The surface covered by this binder is a patch of β-strand and loop, dense with charge. Acidic and basic side chains stand close together, with a few greasy ones and some small polar ones between them. It belongs to a DUF3575 domain-containing protein from a Marinimicrobia bacterium. The binder is an antibody Fv, with heavy chain HC and light chain LC. Every structure and every binding result here comes out of a computer; nobody has measured them.

Target sequence: MKRMIFIMALSLPVAQGQLIKLLPSWTTYSSKGLFDHRGGFSFYSVSKVRSLSEKRQLHLSAGSSLFIHSVTAGMRNDFDSPLSFFNRSYAVTSLALWALPTQTSESMNLRPVASVSLGLEKDLSEKTSLHMGLLIGGSVSGKGSGVDIYPVPTLSYVKRW

Starting binder, the first parent sequence: VH: QVQLVQSGSEVKKPGASVTVSCKASGYTKDRDKMHWVRQAPGQGLEWIGWIFLNPGGQNYGQKFEDRVSMTRETSISTAYMELRSLRSDDTAVYYCLTYREYADGMNDYWGQGTLVTVSS VL: DIQMTQSPSTLSASVGDRVTITCRASQTIGNKLAWYQQKPGKAPNILIYKASIVNNGVPARFSGGGSGTEFTLTISGLQPDDFATYYCQQDKGRKLTFGQGTKVEIK

Predicted starting complex, target first:
Amino acid sequence: MKRMIFIMALSLPVAQGQLIKLLPSWTTYSSKGLFDHRGGFSFYSVSKVRSLSEKRQLHLSAGSSLFIHSVTAGMRNDFDSPLSFFNRSYAVTSLALWALPTQTSESMNLRPVASVSLGLEKDLSEKTSLHMGLLIGGSVSGKGSGVDIYPVPTLSYVKRW
Amino acid sequence: QVQLVQSGSEVKKPGASVTVSCKASGYTKDRDKMHWVRQAPGQGLEWIGWIFLNPGGQNYGQKFEDRVSMTRETSISTAYMELRSLRSDDTAVYYCLTYREYADGMNDYWGQGTLVTVSS
Amino acid sequence: DIQMTQSPSTLSASVGDRVTITCRASQTIGNKLAWYQQKPGKAPNILIYKASIVNNGVPARFSGGGSGTEFTLTISGLQPDDFATYYCQQDKGRKLTFGQGTKVEIK
Repeated sequence: MKRMIFIMALSLPVAQGQLIKLLPSWTTYSSKGLFDHRGGFSFYSVSKVRSLSEKRQLHLSAGSSLFIHSVTAGMRNDFDSPLSFFNRSYAVTSLALWALPTQTSESMNLRPVASVSLGLEKDLSEKTSLHMGLLIGGSVSGKGSGVDIYPVPTLSYVKRW
Repeated sequence: QVQLVQSGSEVKKPGASVTVSCKASGYTKDRDKMHWVRQAPGQGLEWIGWIFLNPGGQNYGQKFEDRVSMTRETSISTAYMELRSLRSDDTAVYYCLTYREYADGMNDYWGQGTLVTVSS
Repeated sequence: DIQMTQSPSTLSASVGDRVTITCRASQTIGNKLAWYQQKPGKAPNILIYKASIVNNGVPARFSGGGSGTEFTLTISGLQPDDFATYYCQQDKGRKLTFGQGTKVEIK
């Protein structure tokens, strides 16, 4: 248990460090909470974001939940909010690579997951916001039949750095 | 806190150009617009246009499309507004403005204003 | 472009009066309207946004109403600090427009 947690902690900081170094001109965000909106199925993530227009962004993220580390690439589109309390709504499409450690070796089980997220954003301050919504991910089953589906709620506190 | 600091007052002759700068200290959120608004002495507020500081892109009021250019220097968080072919009725205080709704209300941030005087 | 027309242009009133300023849009803007106050020699500041939401720190005597094309700003129980110029501003389009302003003067 402690060695597996230690290995996961080491691989995540390395991935996040490489992401920061490779994209110095992109804007850095962190998120934490229940699954974030970016498609990695992460409780905690660091993201690099490039705005393509007023309404469209690209992101690359590295994050984790308990035992899953992920690297995610995605695109976000913004729309008007249907509810007055929220500043905007969004749709995110993404492709994540899940890494799951194994007990019998130090290798990782890698699983590609495509996802769509829909949600609402409330700006809390100049640098912080709240995101809430729904995320549905899917990956191809290894047995050649069907697709595994992963629906989750999203709720996260997001900070710009 | 976001603070907007503008360049100093200018006196210009008709036909010249002026460039007013607006430096944003403190971070603004990505995709926030920087607006330019002017006010002639004794007159109301007139919108000139907006520019995104990040990623870029602008939109001008129809009255100004032929004479205004807005640019930015993202590395120093500075927006620029150039007004060309100045006329005496361009004499005004020029403001930069950004605003955004947050959980506890709407924050509007105005520059201190830059007086541009156009005279013979 | 969406044109914003304010009325009246000037309004004379006494301390304690109830005053109402009207703003009309040339096409529907839903609730995408803000009210600004400007005192002489100062930049404007926002009082009301989304037509009716009173901003933080704004006294309760200010209220906003209306939707679509017709909007009002009401000051109940006018105070000495309220003698200023008021502007409506639409934010529905990709371009902003301001009303021409209403100067509230002491009678």

Numbering runs straight along each chain. On the target, the patch includes acidic Glu54, Asp78, Glu121, Asp123 and Glu126, basic Arg76, Arg88, Lys122 and Arg160, and greasy Leu52 and Leu124. Each variant is compared with the parent sequence, meaning the best design so far, and its mutations are kept only if the variant is predicted to bind better.

Problem: Hypothetically, would HC A103I + Y109H make this binder worse at binding the target or better?

Solution: Better, by prediction, and by a large margin. Both residues sit in the third heavy-chain loop. HC Ala103 touches the target's Leu124 and shares a backbone-to-backbone hydrogen bond with Asp123. Ile103 keeps both and adds contact with Lys122, while His109 keeps Tyr109's hydrogen bond to Glu126. The larger greasy side chain probably helps by covering more of the target, though the two mutations are not separated. Both now belong to the parent sequence.

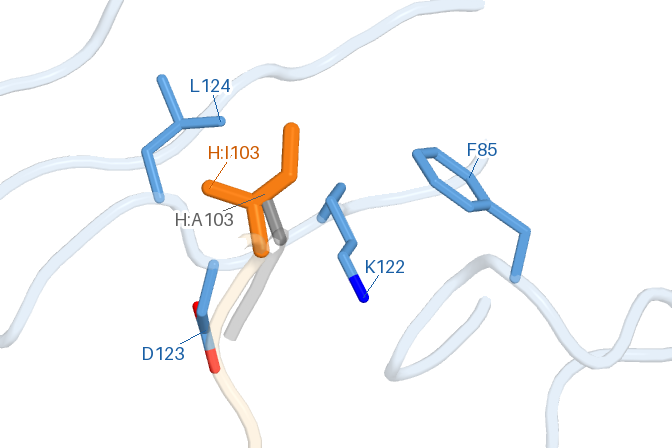
Close-up of HC A103I, old side chain gray, new one orange, with the target's Phe85, Lys122, Asp123 and Leu124 in blue. Dashes in these pictures mark polar contacts in a single prediction; the text goes by what most predictions agree on, which may be fewer bonds.

Problem: I would appreciate it if you could let me know whether the HC Y27R + LC K50N substitution tends to improve or spoil binding to the target.

Solution: It is predicted to spoil it. HC Tyr27, in the first heavy-chain loop, rests against the target's Glu126; Arg27 instead lies near Arg160, and its backbone hydrogen-bonds there. In the second light-chain loop, LC Lys50 hydrogen-bonds to the backbone of Ser84, whereas Asn50 hardly reaches that residue. Placing one positive charge near another is a likely cost, but the blame cannot be divided between the mutations. The parent sequence stands.

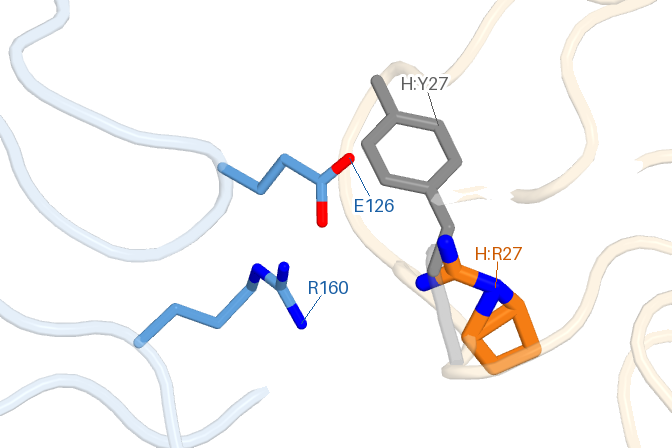
Close-up of HC Y27R with the target's Glu126 and Arg160.

Problem: Is the LC R94K variant a weaker or stronger partner for the target?

Solution: Weaker, it appears from the prediction. LC residue 94 lies in the third light-chain loop. In the parent's computed pose Arg94 has no lasting contact with the target, and Lys94 has none either. Both side chains are positively charged, so the contacts leave the loss unexplained. Arg94 stays.

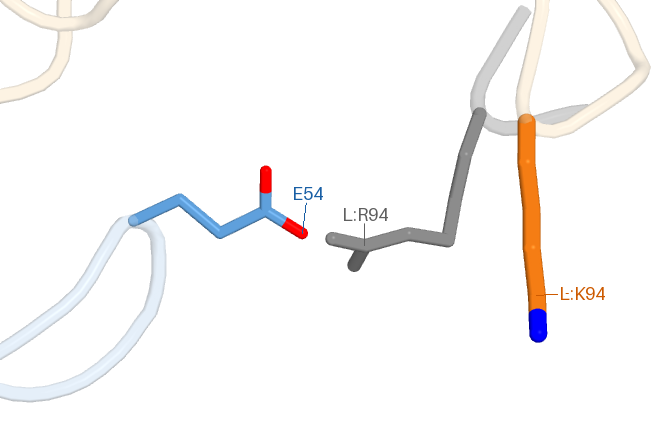
Close-up of LC R94K with the target's Glu54.

Problem: Is the HC R100Y + I103E variant a stronger or weaker binder than the parent sequence?

Solution: Weaker, and the predicted drop is large. In the parent, HC Arg100 forms a salt bridge with the target's Asp123, close to Arg88, while HC Ile103 covers Lys122 and Leu124 and bonds to Asp123 through its backbone. The variant's modelled pose is too uncertain to say what replaces these contacts. A fair inference is that the pair gives up both a charge match and a greasy contact; which loss matters more is unknown. Neither mutation is kept.

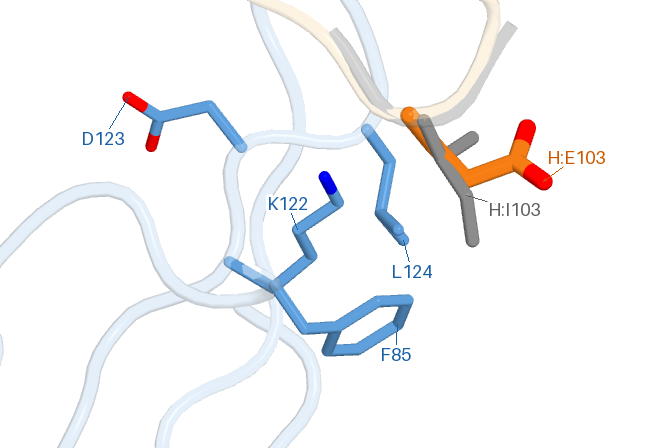
Close-up of HC I103E with the target's Phe85, Lys122, Asp123 and Leu124.

Problem: Tell me what HC P55Y + LC K50T does to affinity for the target.

Solution: Lowers it, according to the prediction. HC Pro55, in the second heavy-chain loop, lies against the target's Ser51, Leu52 and Ser53, and the bulkier Tyr55 touches the same three. LC Lys50 loses its hydrogen bond to the backbone of Ser84, since Thr50 makes no lasting contact. Threonine is probably too short to reach, but as the mutations come together, its share of the loss is uncertain. The parent sequence is unchanged.

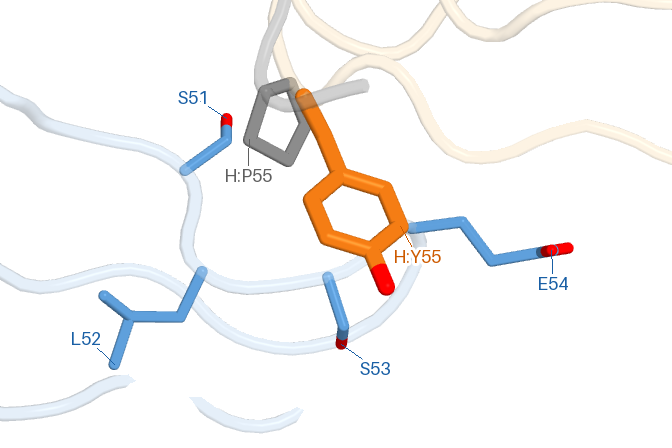
Close-up of HC P55Y with the target's Ser51, Leu52, Ser53 and Glu54.

Problem: Hypothetically, would HC I103R make this binder worse at binding the target or better?

Solution: Worse, and the prediction puts it far behind. This mutation stands alone, so the result belongs to position 103. Arg103 keeps the backbone bond to the target's Asp123 and the contact with Leu124, but Ile103's contact with Lys122 disappears. The likely trouble is a charged side chain where a greasy one had been, with Lys122, also positive, nearby. Ile103 remains.

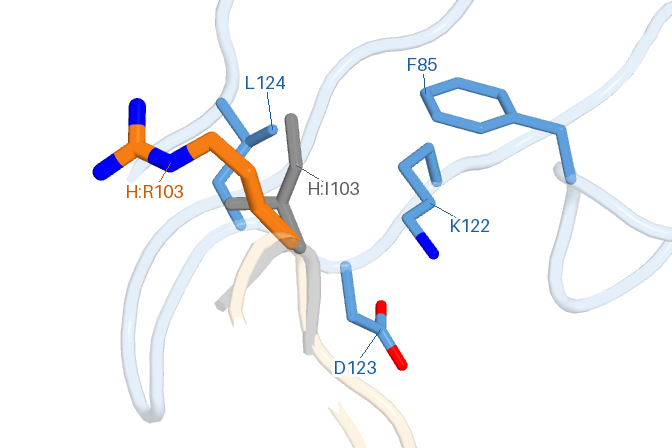
Close-up of HC I103R with the target's Phe85, Lys122, Asp123 and Leu124.

Problem: I would appreciate it if you could let me know whether the HC K29Y + Y102L substitution tends to improve or spoil binding to the target.

Solution: It is predicted to improve it, plainly. HC Lys29 has no lasting contact in the parent's pose; Tyr29 hydrogen-bonds to the target's Glu121. HC Tyr102 touches Asp123, Leu124, Ser125 and Glu126, while Leu102 keeps only Asp123 and Ser125. Meanwhile HC Arg100 gains a salt bridge with Glu126 and a hydrogen bond to its backbone, and HC Asn107 also bonds to Glu126. The smaller leucine may leave Arg100 more room, but the two mutations are untested apart. Both join the parent sequence.

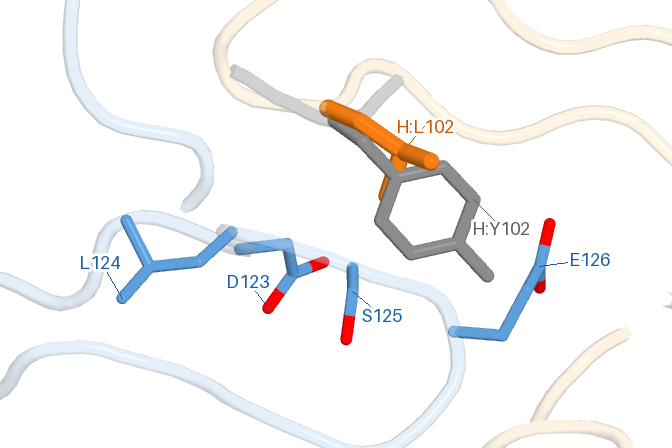
Close-up of HC Y102L with the target's Asp123, Leu124, Ser125 and Glu126.

Problem: Is the HC W50S variant a weaker or stronger partner for the target?

Solution: Apparently neither, in the prediction. HC Trp50, at the second heavy-chain loop, only grazes the target's Glu54, and Ser50 does not touch the target steadily. Elsewhere HC Tyr29 settles against Arg160 while HC Asn107 loses its bond to Glu126. With so little contact at the start, there is probably little for the smaller side chain to lose. Trp50 stays in the parent sequence.

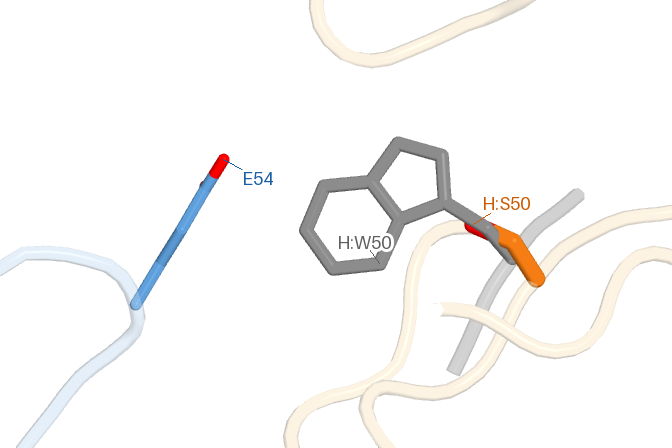
Close-up of HC W50S with the target's Glu54.

Problem: Is the HC Y27W + L102N variant a stronger or weaker binder than the parent sequence?

Solution: Weaker, by prediction. HC Tyr27 now leans on the target's Lys127; Trp27 merely brushes Arg160. HC Leu102 touches Asp123 and Ser125, and Asn102 touches Leu124 as well, so more contact at that position does not bring a better result. HC Asn107 also loses its hydrogen bond to Glu126. The contacts do not show which mutation does the harm, and neither is kept.

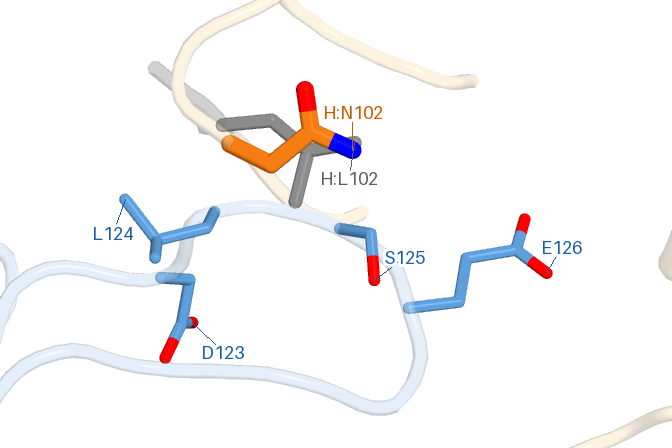
Close-up of HC L102N with the target's Asp123, Leu124, Ser125 and Glu126.

Problem: Tell me what HC T28S + Y29F does to affinity for the target.

Solution: Leaves it about unchanged, the prediction says. HC Thr28 hydrogen-bonds to the target's Arg160 through its backbone; Ser28 still bonds to Arg160 and rests against it. Phe29 lacks tyrosine's hydroxyl and loses the hydrogen bond to Glu121. HC Arg100 also gives up its salt bridge with Glu126. The level result suggests that the Tyr29 bond is not decisive, unless Ser28 compensates. The parent sequence keeps Thr28 and Tyr29.

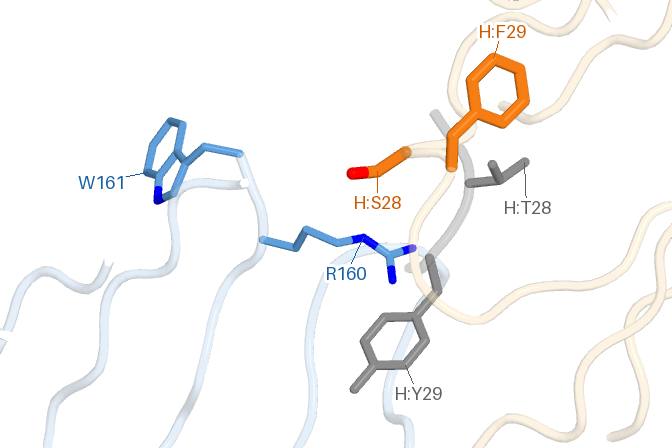
Close-up of HC T28S + Y29F, the old binder laid onto the new pose, with the target's Arg160 and Trp161.

Problem: Hypothetically, would HC D108E make this binder worse at binding the target or better?

Solution: Better, by prediction, and clearly so. HC residue 108 is in the third heavy-chain loop, yet neither Asp108 nor the slightly longer Glu108 has a lasting contact with the target. The one recorded gain is at HC Arg100, which now also lies against Glu126. The charge is the same, and the contacts alone do not explain the size of the benefit. Glu108 enters the parent sequence.

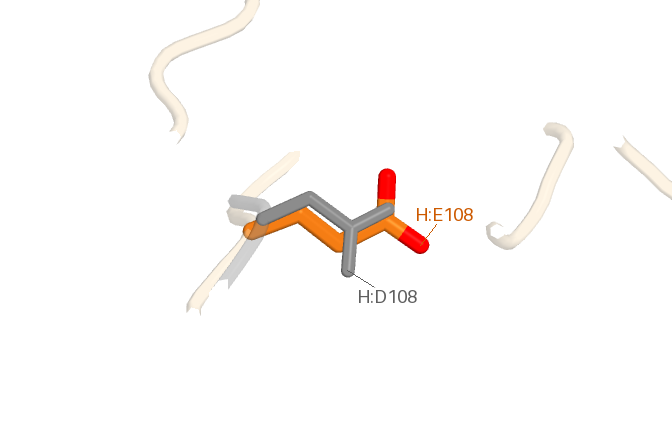
Close-up of HC D108E, with no target residue near enough to be drawn.

Problem: I would appreciate it if you could let me know whether the HC P55A substitution tends to improve or spoil binding to the target.

Solution: It seems to do neither, as far as the prediction can tell. Ala55 touches the target's Ser51, Leu52 and Ser53, just as Pro55 does. HC Arg31 gains a hydrogen bond to Gln57, while HC Arg100 no longer lies against Glu126. A small side chain is apparently enough to fill this spot. Pro55 is retained.

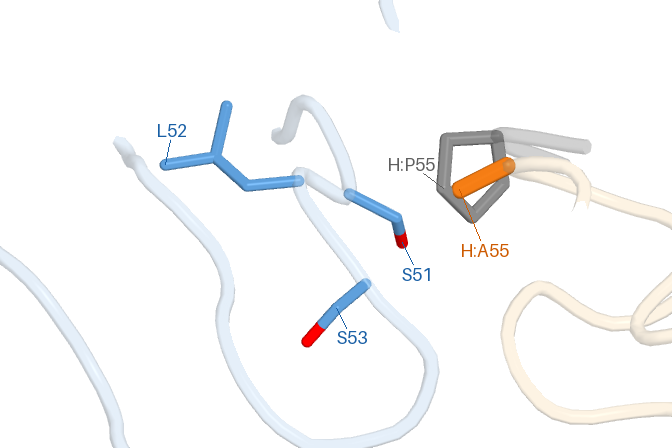
Close-up of HC P55A with the target's Ser51, Leu52 and Ser53.

Problem: Is the HC Y27L + R100G variant a weaker or stronger partner for the target?

Solution: Weaker, it appears from the prediction. HC Arg100 has a salt bridge with the target's Asp123, a hydrogen bond to the backbone of Glu126 and contact with both residues; Gly100, with no side chain to offer, has no lasting contact. HC Tyr27 leaves Glu126, and Leu27 bonds to Arg160 through its backbone. Losing arginine's charge beside acidic residues is a likely cause, although Y27L may contribute. The parent sequence holds.

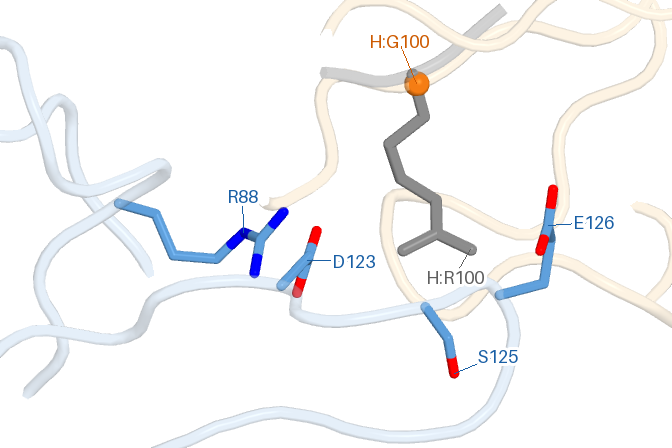
Close-up of HC R100G with the target's Arg88, Asp123, Ser125 and Glu126.

Problem: Is the HC G56D + LC G93S variant a stronger or weaker binder than the parent sequence?

Solution: Neither; it is predicted to be about on par. Neither position touches the target steadily before or after the change. Nearby, HC Tyr29 gains a hydrogen bond to Arg88 and HC Asp30 one to Thr27, while HC Arg31 trades its salt bridge with Glu121 for a hydrogen bond to the backbone of Glu54. These shifts may roughly cancel. Both glycines stay.

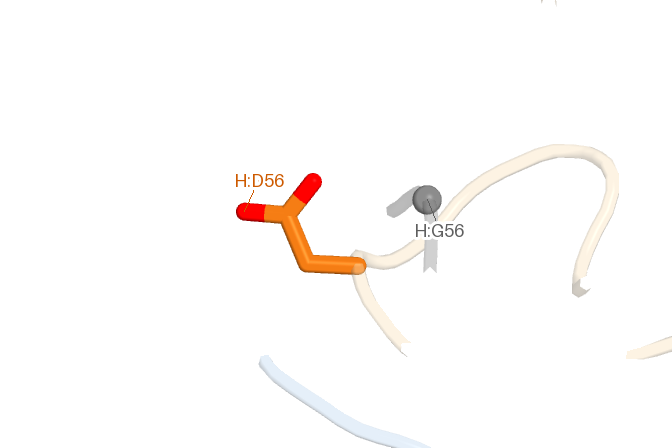
Close-up of HC G56D, with no target residue near enough to be drawn.

Problem: Tell me what HC D30N + N54E does to affinity for the target.

Solution: Leaves it about unchanged, by prediction. HC Asp30 lies against the target's Thr27 and hydrogen-bonds to Tyr29; Asn30 moves to Arg160 instead. HC Asn54 scarcely meets Thr27 and Ser51, whereas the longer Glu54 bonds to Thr27 and rests on Ser51. Contact lost at one position is perhaps repaid at the other. Neither mutation is carried forward.

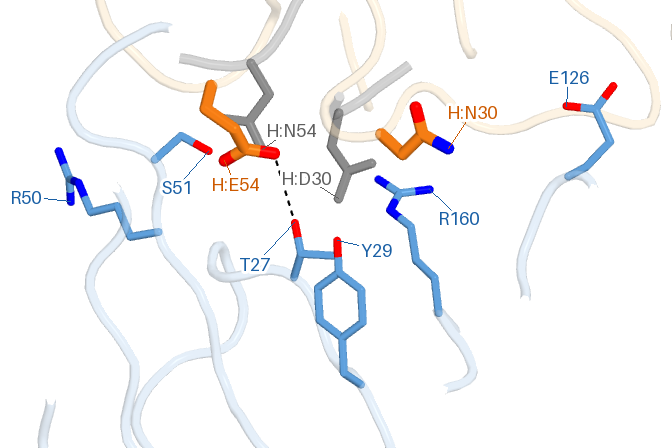
Close-up of HC D30N + N54E with the target's Thr27, Tyr29, Arg50, Ser51, Glu126 and Arg160.

The best design overall is therefore the parent sequence carrying HC K29Y, Y102L, A103I, D108E and Y109H, predicted to bind far better than the starting binder.

Final binder: VH: QVQLVQSGSEVKKPGASVTVSCKASGYTYDRDKMHWVRQAPGQGLEWIGWIFLNPGGQNYGQKFEDRVSMTRETSISTAYMELRSLRSDDTAVYYCLTYRELIDGMNEHWGQGTLVTVSS VL: DIQMTQSPSTLSASVGDRVTITCRASQTIGNKLAWYQQKPGKAPNILIYKASIVNNGVPARFSGGGSGTEFTLTISGLQPDDFATYYCQQDKGRKLTFGQGTKVEIK

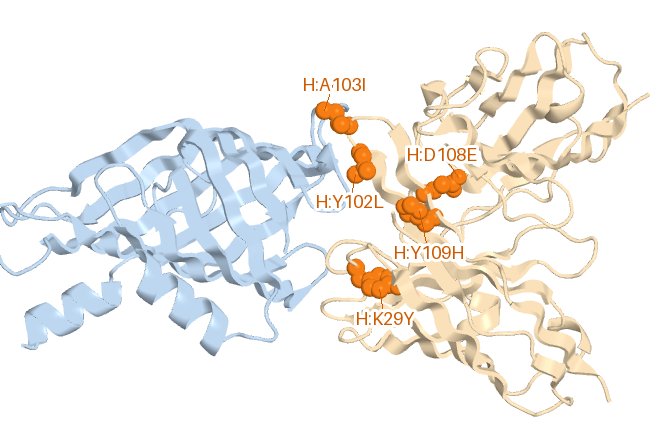
The whole final complex, target pale blue and binder pale orange, with the side chains that differ from the start as orange spheres.

What does this target want from a binder? The predictions favor a third heavy-chain loop that carries most of the load. Position 103 wants a greasy side chain against Lys122 and Leu124: arginine alone there is far worse, and glutamate fares as badly in a pair. Position 100 seems to want arginine, facing Asp123 and Glu126, though both of its replacements came with a second mutation. Leucine at 102 and histidine at 109 belong to improved pairs, so their own shares are unknown. Glutamate at 108 helps for reasons the contacts do not show.

Around this loop, HC Tyr27 is best left alone, since arginine, tryptophan and leucine all appear in weaker variants, each with a partner mutation. LC Lys50, long enough to reach the backbone of Ser84, deserves the same caution. LC Arg94 should stay arginine, as even lysine is predicted to be weaker. HC position 55 needs only something small, while HC Trp50 tolerates serine. Above all, avoid putting a charge at HC 103 or removing the positive charge at HC 100.